# Substitutions in an antibody Fv against HNS binding protein

The target, HNS binding protein: MAITKRVRVTFDSKFVASTDDINEFTKVLVGYSKRFMAGDNTLKGDEMALAEMAAKEGVEAAVALSIKMAYSKAIKSELSDDYVTVSNIRVEIKQ

The starting Fv: VH: QVQLVQSGAEVKKPGASVKVSCKAFGYTSTNDVAHWVRQAPGQGLEWVGWIFMDLGMTRYAQKFQGRVTMTRDTSISTAYMELSRLRSDDTAVYYCARYYIGFLGLDGEYWGQGTMVTVSS VL: DIQMTQSPSSVSASVGDRVTIACQASQSIDDDLNWYQQRPGKAPQLLIYKADSLDSGVPSRFSGSGSGTDFTLTINSLQPEDFATYYCQQYYIVPRTFGGGTKLEIK

Predicted complex (target, then binder):
């Protein structure tokens, strides 16, 4: 007989990026924005989401989205196992 | 340039413990995960576990549960793996691999040079 | 645990050939799959992440495809420096698991 419980976990983490990393990523996002505006249909999944965000809301918003996506993916893959399914991940960027 | 440098080769007797270190240079962030992977001579790759450098949270492969402890010292950007009650079949090269939880498309993964641990009577 | 089955275990090919290496997961891993290259005496190096995304600095002759349970690494126009062992690895759930490896030998 199986036992199923729902659990909520909340923790804070410190995101640190160098100026070089930020500059490099900004170049990537500018490229995505240009490809989105040109109607490039080779953009897929997360690339399309970042490209659209960068084009419509600006590079700063796309940086925030990328951080949320990276944390969400890492949390899901590193905490999931045969017994635990991780879902409904919320990532909030604090000032 | 990010570089991971591991501690030197170790020769141990069965029943002893070994502690391998993995220090990052050119990278001081704590938002990375340090994975430990081993490779017995002539064999494939086997995952041992990971430690999240920020929070110190760990996950270990079941076969190592109870024998492995992963720790870190964030002030020197160093991860550690300690394996106790060594057996001859623990003889392997132990690699650390660290990846930066960063921006999608710019995540970095870096590998140490490996540490040979030989367990023999 | 998710088992990763890699085929072939070895392959011999000539410079300029197209080589494919298969990897099969025992259950769906979506696209959470890495490909690694390991040259003799060296640490593994990431080639492809997320099944089809090339890591920085990886030549465009490398490509990955697949999702779910079946994945392929393709090397177009094989070069002498591609002599190595290749591993797939899933990161969908813990424990992370590797395929058995494919040794690529240049004729």
């Amino acid at each position: 007989m199986a036992i199923t419980k729902r659990v909520r976990v909340t923790f804070d983490s410190k995101f640190v990026a160098s100026t070089d990393d930020i500059n490099e990523f900004t170049k990537v996002l500018v490229g995505y924005s240009k490809r989105f505006m040109a109607g490039d249909n080779t953009l897929k999944g997360d690339e399309m989401a970042l490209a659209e965000m960068a084009a419509k809301e600006g590079v700063e918003a796309a940086v925030a989205l990328s951080i949320k996506m990276a944390y969400s993916k890492a949390i899901k893959s590193e905490l999931s196992d045969d017994y635990v399914t991780v879902s409904n991940i919320r990532v909030e960027i604090k000032q | 340039q990010v570089q991971l440098v591991q501690s030197g080769a170790e020769v141990k007797k069965p029943g002893a413990s070994v502690k391998v270190s993995c220090k990052a240079f050119g990278y001081t962030s704590t938002n990375d995960v340090a994975h430990w992977v081993r490779q017995a001579p002539g064999q494939g790759l086997e995952w041992v576990g990971w430690i999240f450098m920020d929070l110190g949270m760990t996950r270990y492969a079941q076969k190592f549960q109870g024998r492995v402890t992963m720790t870190r010292d964030t002030s020197i950007s160093t991860a550690y793996m300690e394996l106790s009650r060594l057996r001859s079949d623990d003889t392997a090269v132990y690699y650390c691999a660290r990846y930066y939880i960063g921006f999608l498309g710019l995540d970095g993964e870096y590998w140490g040079q490996g540490t040979m641990v030989t367990v023999s009577s | 645990d998710i088992q990763m089955t890699q085929s072939p275990s070895s392959v011999s090919a000539s410079v300029g050939d197209r080589v494919t290496i298969a990897c099969q997961a025992s259950q769906s891993i979506d696209d959470d799959l890495n490909w690694y290259q390991q040259r003799p005496g060296k640490a593994p190096q990431l080639l492809i992440y997320k099944a089809d995304s090339l890591d920085s600095g990886v030549p465009s002759r490398f490509s990955g495809s697949g999702s779910g349970t079946d994945f392929t690494l393709t090397i177009n126009s094989l070069q002498p420096e591609d002599f190595a062992t290749y591993y797939c690895q899933q990161y969908y759930i813990v424990p992370r698991t590797f395929g058995g490896g494919t040794k690529l030998e240049i004729k």

The target site spans helices and loops. It includes hydrophobic residues (F11, F15, F25, L50, V63, A70, Y71), acids (D21, E24, D46, E78, D81, D82) and lysines (K44, K73).

All structures and binding outcomes here are computed, and none comes from an experiment. Residues are numbered sequentially along each chain, not by an antibody scheme. Each candidate is made from and compared with the reference, the best design so far.

## Heavy Y99S

What happens when this CDR-H3 tyrosine shrinks to serine?

Result: Computed binding goes down. Heavy Y99 has no steady target contact in the starting design, and the candidate cannot be placed reliably, so contacts do not explain the loss.

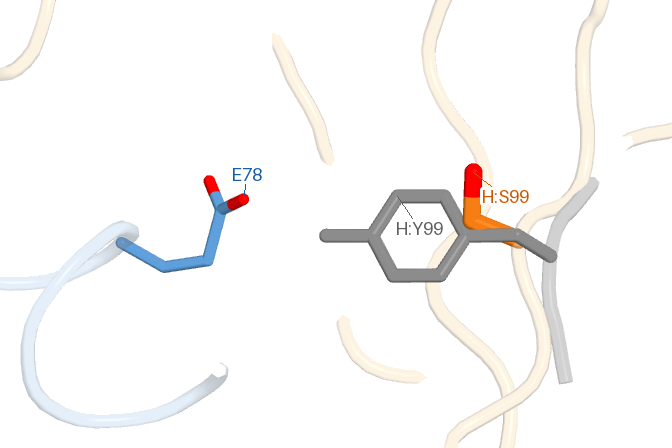
Heavy Y99S near target E78, with the old side chain gray, the new one orange and the target blue. Dashes in these pictures mark polar contacts in a single prediction; the text goes by what most predictions agree on, which may be fewer bonds.

## Heavy F52L and D54T

How does CDR-H2 respond to leucine and threonine here?

Result: The predicted loss is large. In the reference, heavy F52 grazes target S13, while heavy D54 hydrogen-bonds to target S13 and the K14 backbone. Losing those bonds may matter, but the new pose is uncertain and neither substitution is isolated.

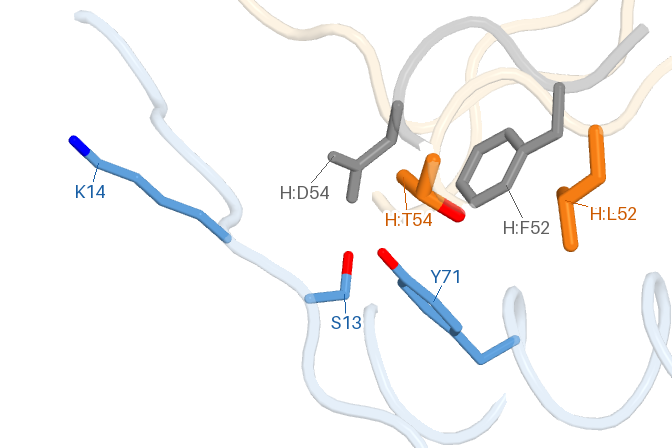
Heavy D54T and F52L with target S13, K14 and Y71.

## Heavy H35E

Does glutamate suit this CDR-H1 position?

Result: The candidate scores far below the reference. Heavy H35 lightly contacts target E78, so glutamate plausibly brings two negative charges together, though there is no dependable pose to confirm it.

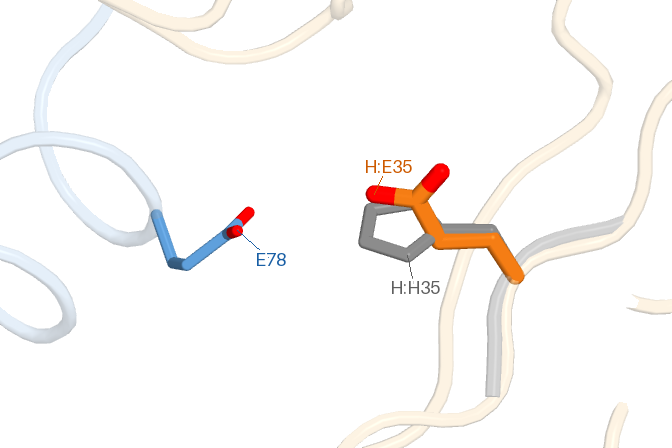
Heavy H35E, laid onto the earlier design's pose, beside target E78.

## Heavy M57F

What does an aromatic ring do at this CDR-H2 position?

Result: The modelled interface improves. Heavy M57 only brushes target L79, whereas phenylalanine packs against target F11, as heavy L55 does. A fuller hydrophobic cluster probably explains the gain. This candidate becomes the reference.

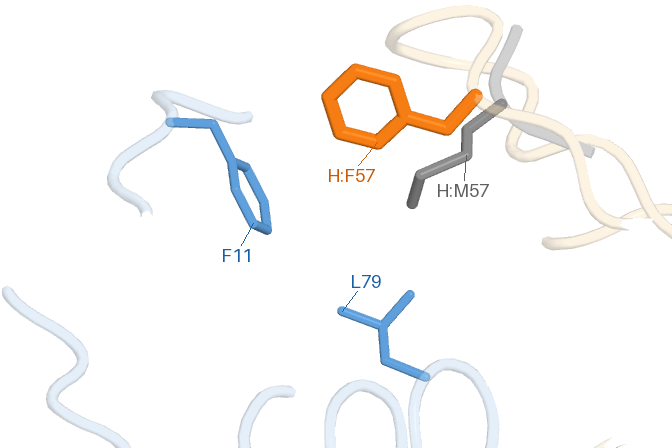
Heavy M57F with target F11 and L79.

## Heavy D54T and G102M

How does threonine in CDR-H2 fare alongside methionine in CDR-H3?

Result: Computed binding falls sharply, with no reliable pose. The aspartate that bonds to target S13 and K14 is again removed. Heavy G102 lies just against target F15 and A70, where methionine may not fit. Either substitution could be responsible.

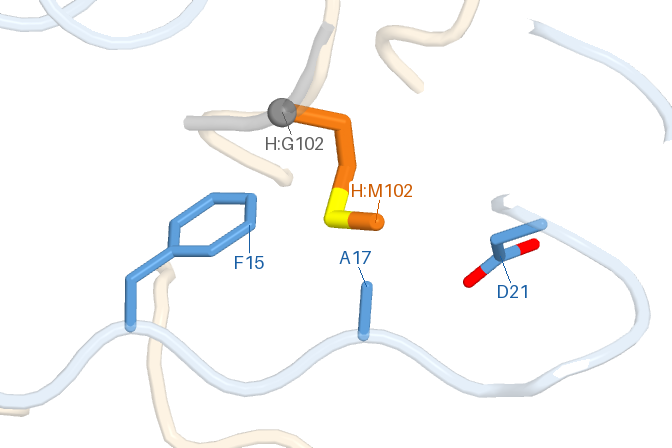
Heavy G102M with target F15, A17 and D21.

## Heavy D54N and R59E, light V94I

What follows from altering two CDR-H2 charges and enlarging a CDR-L3 valine?

Result: The combination is computed to be strongly unfavorable, and its placement is unresolved. Heavy R59 bonds to the target L79 backbone and forms a salt bridge with target D81, which glutamate would probably repel. Disturbing the heavy D54 hydrogen bonds, or the light V94 contacts with target E78 and S80, could also contribute.

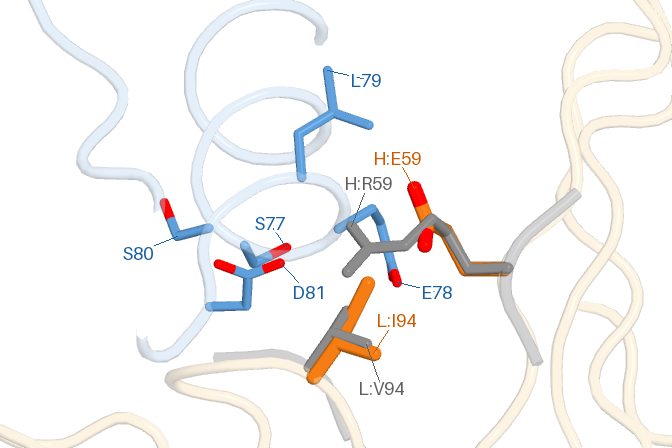
Light V94I and heavy R59E, laid onto the earlier design's pose, with target S77 through D81.

## Heavy G105D, light I93R

What comes of adding an acid to CDR-H3 and a base to CDR-L3?

Result: Computed binding goes up. Where glycine has no steady partner, heavy D105 hydrogen-bonds to target Y32, although it sits near the like charge of target E47. Light R93 keeps isoleucine's packing against target S80 and D81 and adds a salt bridge to D82, complementing that acidic loop. Their contributions cannot be separated, and both carry forward.

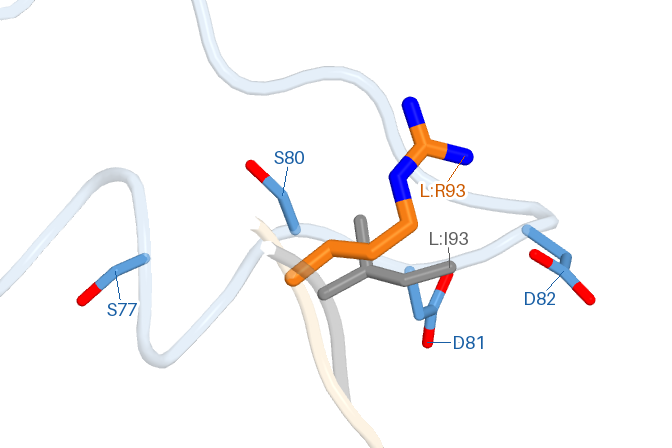
Light I93R with target S77, S80, D81 and D82.

## Heavy T28D

How does aspartate compare with this CDR-H1 threonine?

Result: It brings a large predicted loss. Heavy T28 makes no lasting target contact and the candidate has no trustworthy pose, leaving the cause unexplained.

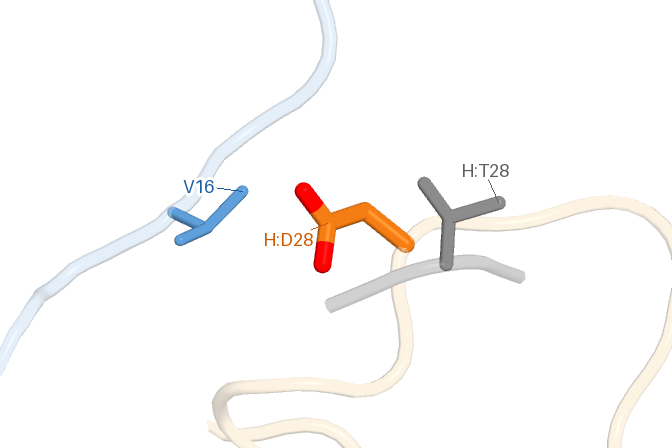
Heavy T28D with target V16.

## Heavy L104F

What if this CDR-H3 leucine grows into phenylalanine?

Result: The modelled interface deteriorates. Leucine rests against target D46, L50 and K73. Phenylalanine trades target K73 for Y32 and E47, keeping its backbone bond to S66. Elsewhere, heavy Y99 loses a hydrogen bond it now makes to target E78, and light R93 loses its salt bridge, suggesting that the ring unsettles the wider fit.

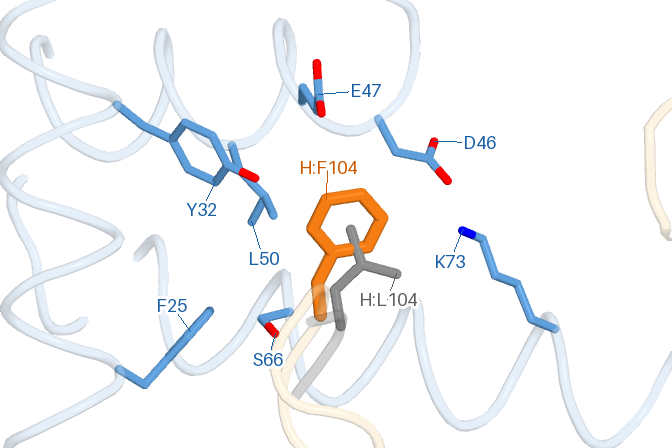
Heavy L104F among target Y32, D46, E47, L50, S66 and K73.

## Heavy G102P, light D52Y and R96Q

What is the effect of introducing proline while removing two light-chain charges?

Result: The candidate scores far below the reference and cannot be positioned with confidence. It gives up the salt bridges from light D52 to target K44 and from light R96 to target E78. Proline may also distort CDR-H3 where glycine skims target F15, S66, I67 and A70. No single cause is established.

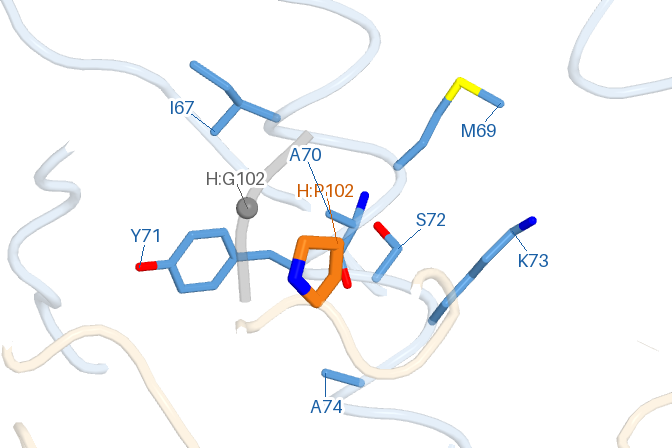
Heavy G102P, laid onto the earlier design's pose, with target residues including I67, A70, Y71 and A74.

## Heavy S29Q and Y99L

How do glutamine in CDR-H1 and leucine in CDR-H3 fare together?

Result: The pair is computed to be unfavorable. Heavy Q29 turns serine's faint contact with target V16 into packing and a bond to its backbone. Heavy L99 loses tyrosine's hydrogen bond and packing with target E78, though heavy R59 gains a bond to that residue's backbone. Since heavy Y99S also loses, removing tyrosine is the likelier cause.

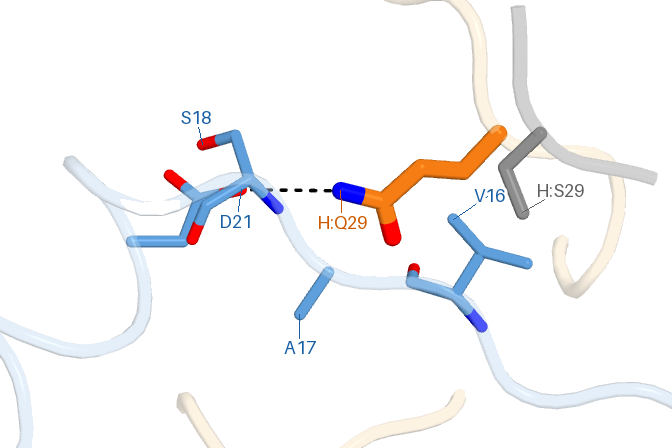
Heavy S29Q with target V16, A17, S18 and D21.

## Heavy L106R

What happens when this CDR-H3 leucine becomes arginine?

Result: Computed binding is essentially unchanged, and the reference stays. Leucine packs against target F25, while arginine finds no steady partner, so that packing appears to contribute little here.

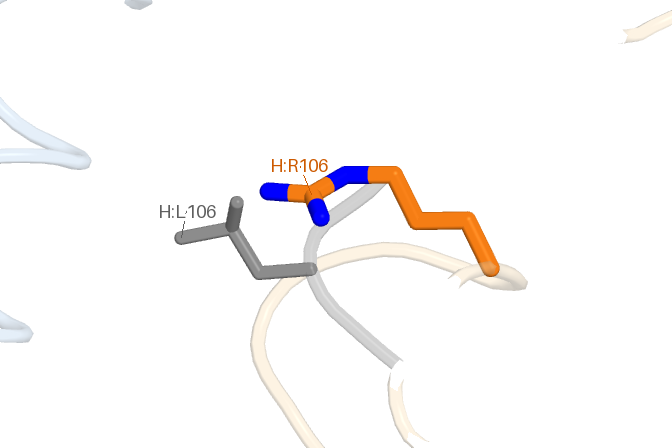
Heavy L106R, with the old binder laid onto the new pose and no target residue close enough to draw.

## Heavy Y100R

Does arginine suit the place of this CDR-H3 tyrosine?

Result: The candidate scores above the reference and replaces it. Heavy Y100 has no stable target contact, but arginine forms a salt bridge with target D21. That pairing seems to outweigh heavy L104 losing its packing against target D46 and its backbone bond to S66.

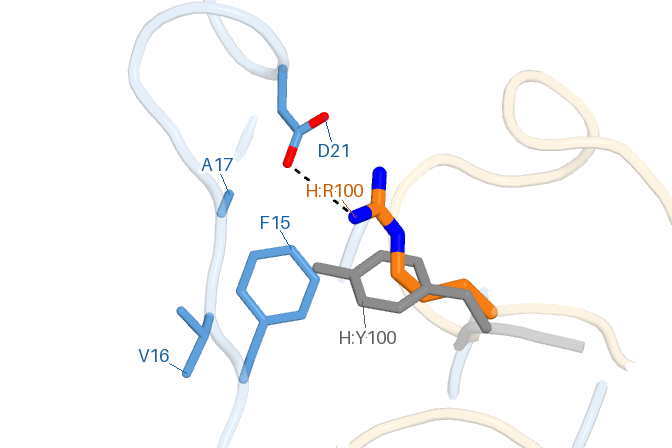
Heavy Y100R with target F15, V16, A17 and D21.

## Heavy F103L and G108P, light V94L

What do two leucines and a proline do in the CDR3 loops?

Result: Together they give a predicted gain, and all carry forward. Heavy L103 keeps phenylalanine's contacts with target F15, D21 and F25, exchanging A17 and I22 for V63. Heavy P108, like glycine, has no steady target contact, but may stiffen the loop. Light L94 preserves valine's packing against target E78 and backbone bond with S80.

Elsewhere, light D31 and D32 gain salt bridges to target K44 and K73 respectively, heavy L104 regains its bond to target S66, and light R93 loses its bridge to target D82. The benefit may lie in this broader adjustment, which cannot be assigned to one substitution.

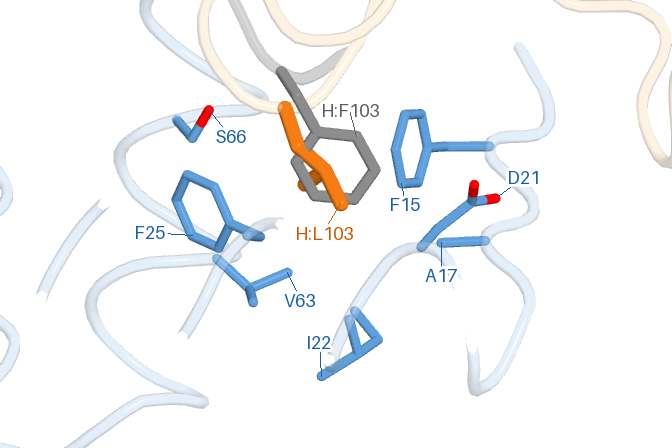
Heavy F103L among target F15, A17, D21, I22, F25 and V63.

## Heavy L55I, light L94G

What if one leucine changes its branching and another loses its side chain?

Result: The modelled interface deteriorates greatly. Heavy I55 still meets target F11. Light G94 keeps the backbone bond with target S80 but no longer packs against E78. Heavy L104 and L106 lose target L50 and E24 respectively, and light D32 loses its salt bridge. New packing by heavy D54 and F57 and a restored light R93 bridge do not compensate. Glycine's missing bulk is a plausible cause, though not isolated.

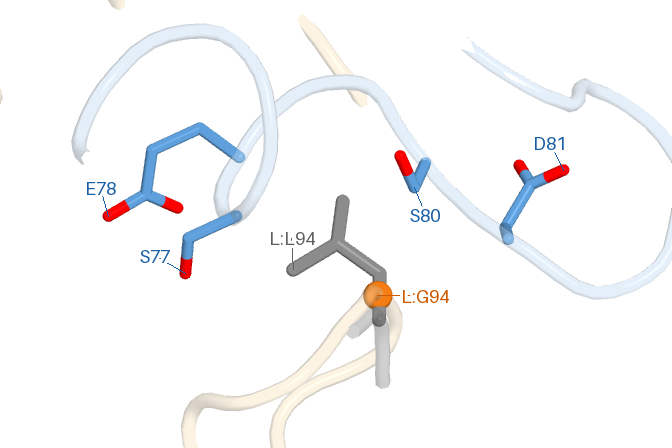
Light L94G with target S77, E78, S80 and D81.

## Heavy F57R and L106K

How do positive charges compare with these two hydrophobic side chains?

Result: Computed binding goes down steeply. Heavy R57 leaves target F11 for contacts with L79 and a salt bridge to D81. Heavy K106 exchanges packing against target E24 and F25 for a bridge to E24. The pose shifts: heavy F52 moves from target S13 to F11, the CDR-H3 backbone gains bonds to target S66, and heavy H35 and W50 lose their bonds to target E78. Because heavy L106R is neutral in an earlier reference, suspicion falls more on heavy F57R.

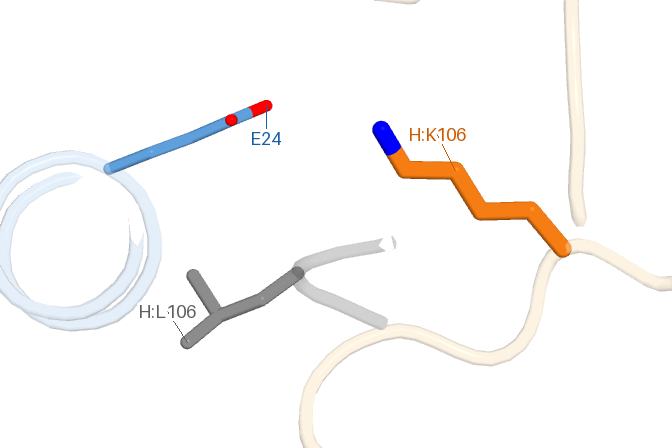
Heavy L106K with target E24, the old binder laid onto the new pose.

## The resulting design

The best design carries heavy M57F, Y100R, F103L, G105D and G108P, with light I93R and V94L. It scores far above the start, and its interface is predicted with confidence.

Its sequence: VH: QVQLVQSGAEVKKPGASVKVSCKAFGYTSTNDVAHWVRQAPGQGLEWVGWIFMDLGFTRYAQKFQGRVTMTRDTSISTAYMELSRLRSDDTAVYYCARYRIGLLDLDPEYWGQGTMVTVSS VL: DIQMTQSPSSVSASVGDRVTIACQASQSIDDDLNWYQQRPGKAPQLLIYKADSLDSGVPSRFSGSGSGTDFTLTINSLQPEDFATYYCQQYYRLPRTFGGGTKLEIK

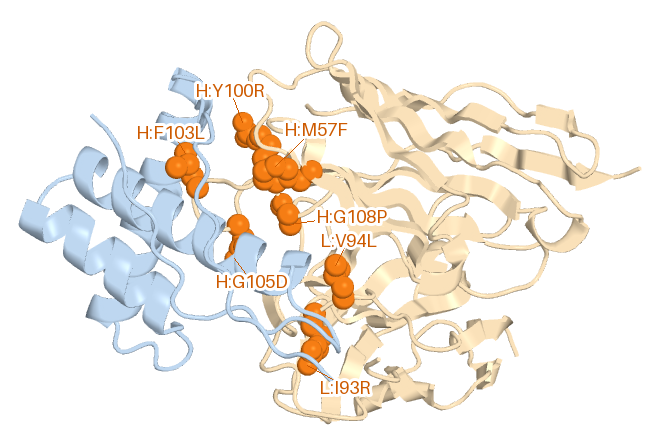
The whole final complex, with the target pale blue, the binder pale orange and side chains that differ from the start as orange spheres.

## What this target wants from a binder

The predictions favor surrounding target E78 with hydrogen bonds from heavy H35, W50 and Y99, a positive charge at light R96, and aliphatic packing at light 94.

They also favor matched charges: arginines at heavy 59 and 100 for target D81 and D21, and aspartates at light 31, 32 and 52 for target K44 and K73. Heavy D54 supplies hydrogen bonds to target S13 and K14. Light R93 and heavy D105 are supported only as a pair.

Nonpolar side chains cover the rest of the modelled site: heavy L55 and F57 against target F11, heavy I101 against target A70, Y71 and A74, heavy L103 against target F15, F25 and V63, and heavy L104 against target L50. Heavy 106 appears more tolerant.

The predictions disfavor acids at heavy 28 and 35, phenylalanine at heavy 104, and removing heavy Y99. Replacing heavy D54 or G102, or putting glycine at light 94, looks risky, though the evidence comes only from combinations. New salt bridges appear most useful when existing hydrophobic packing and the bonds around target E78 survive.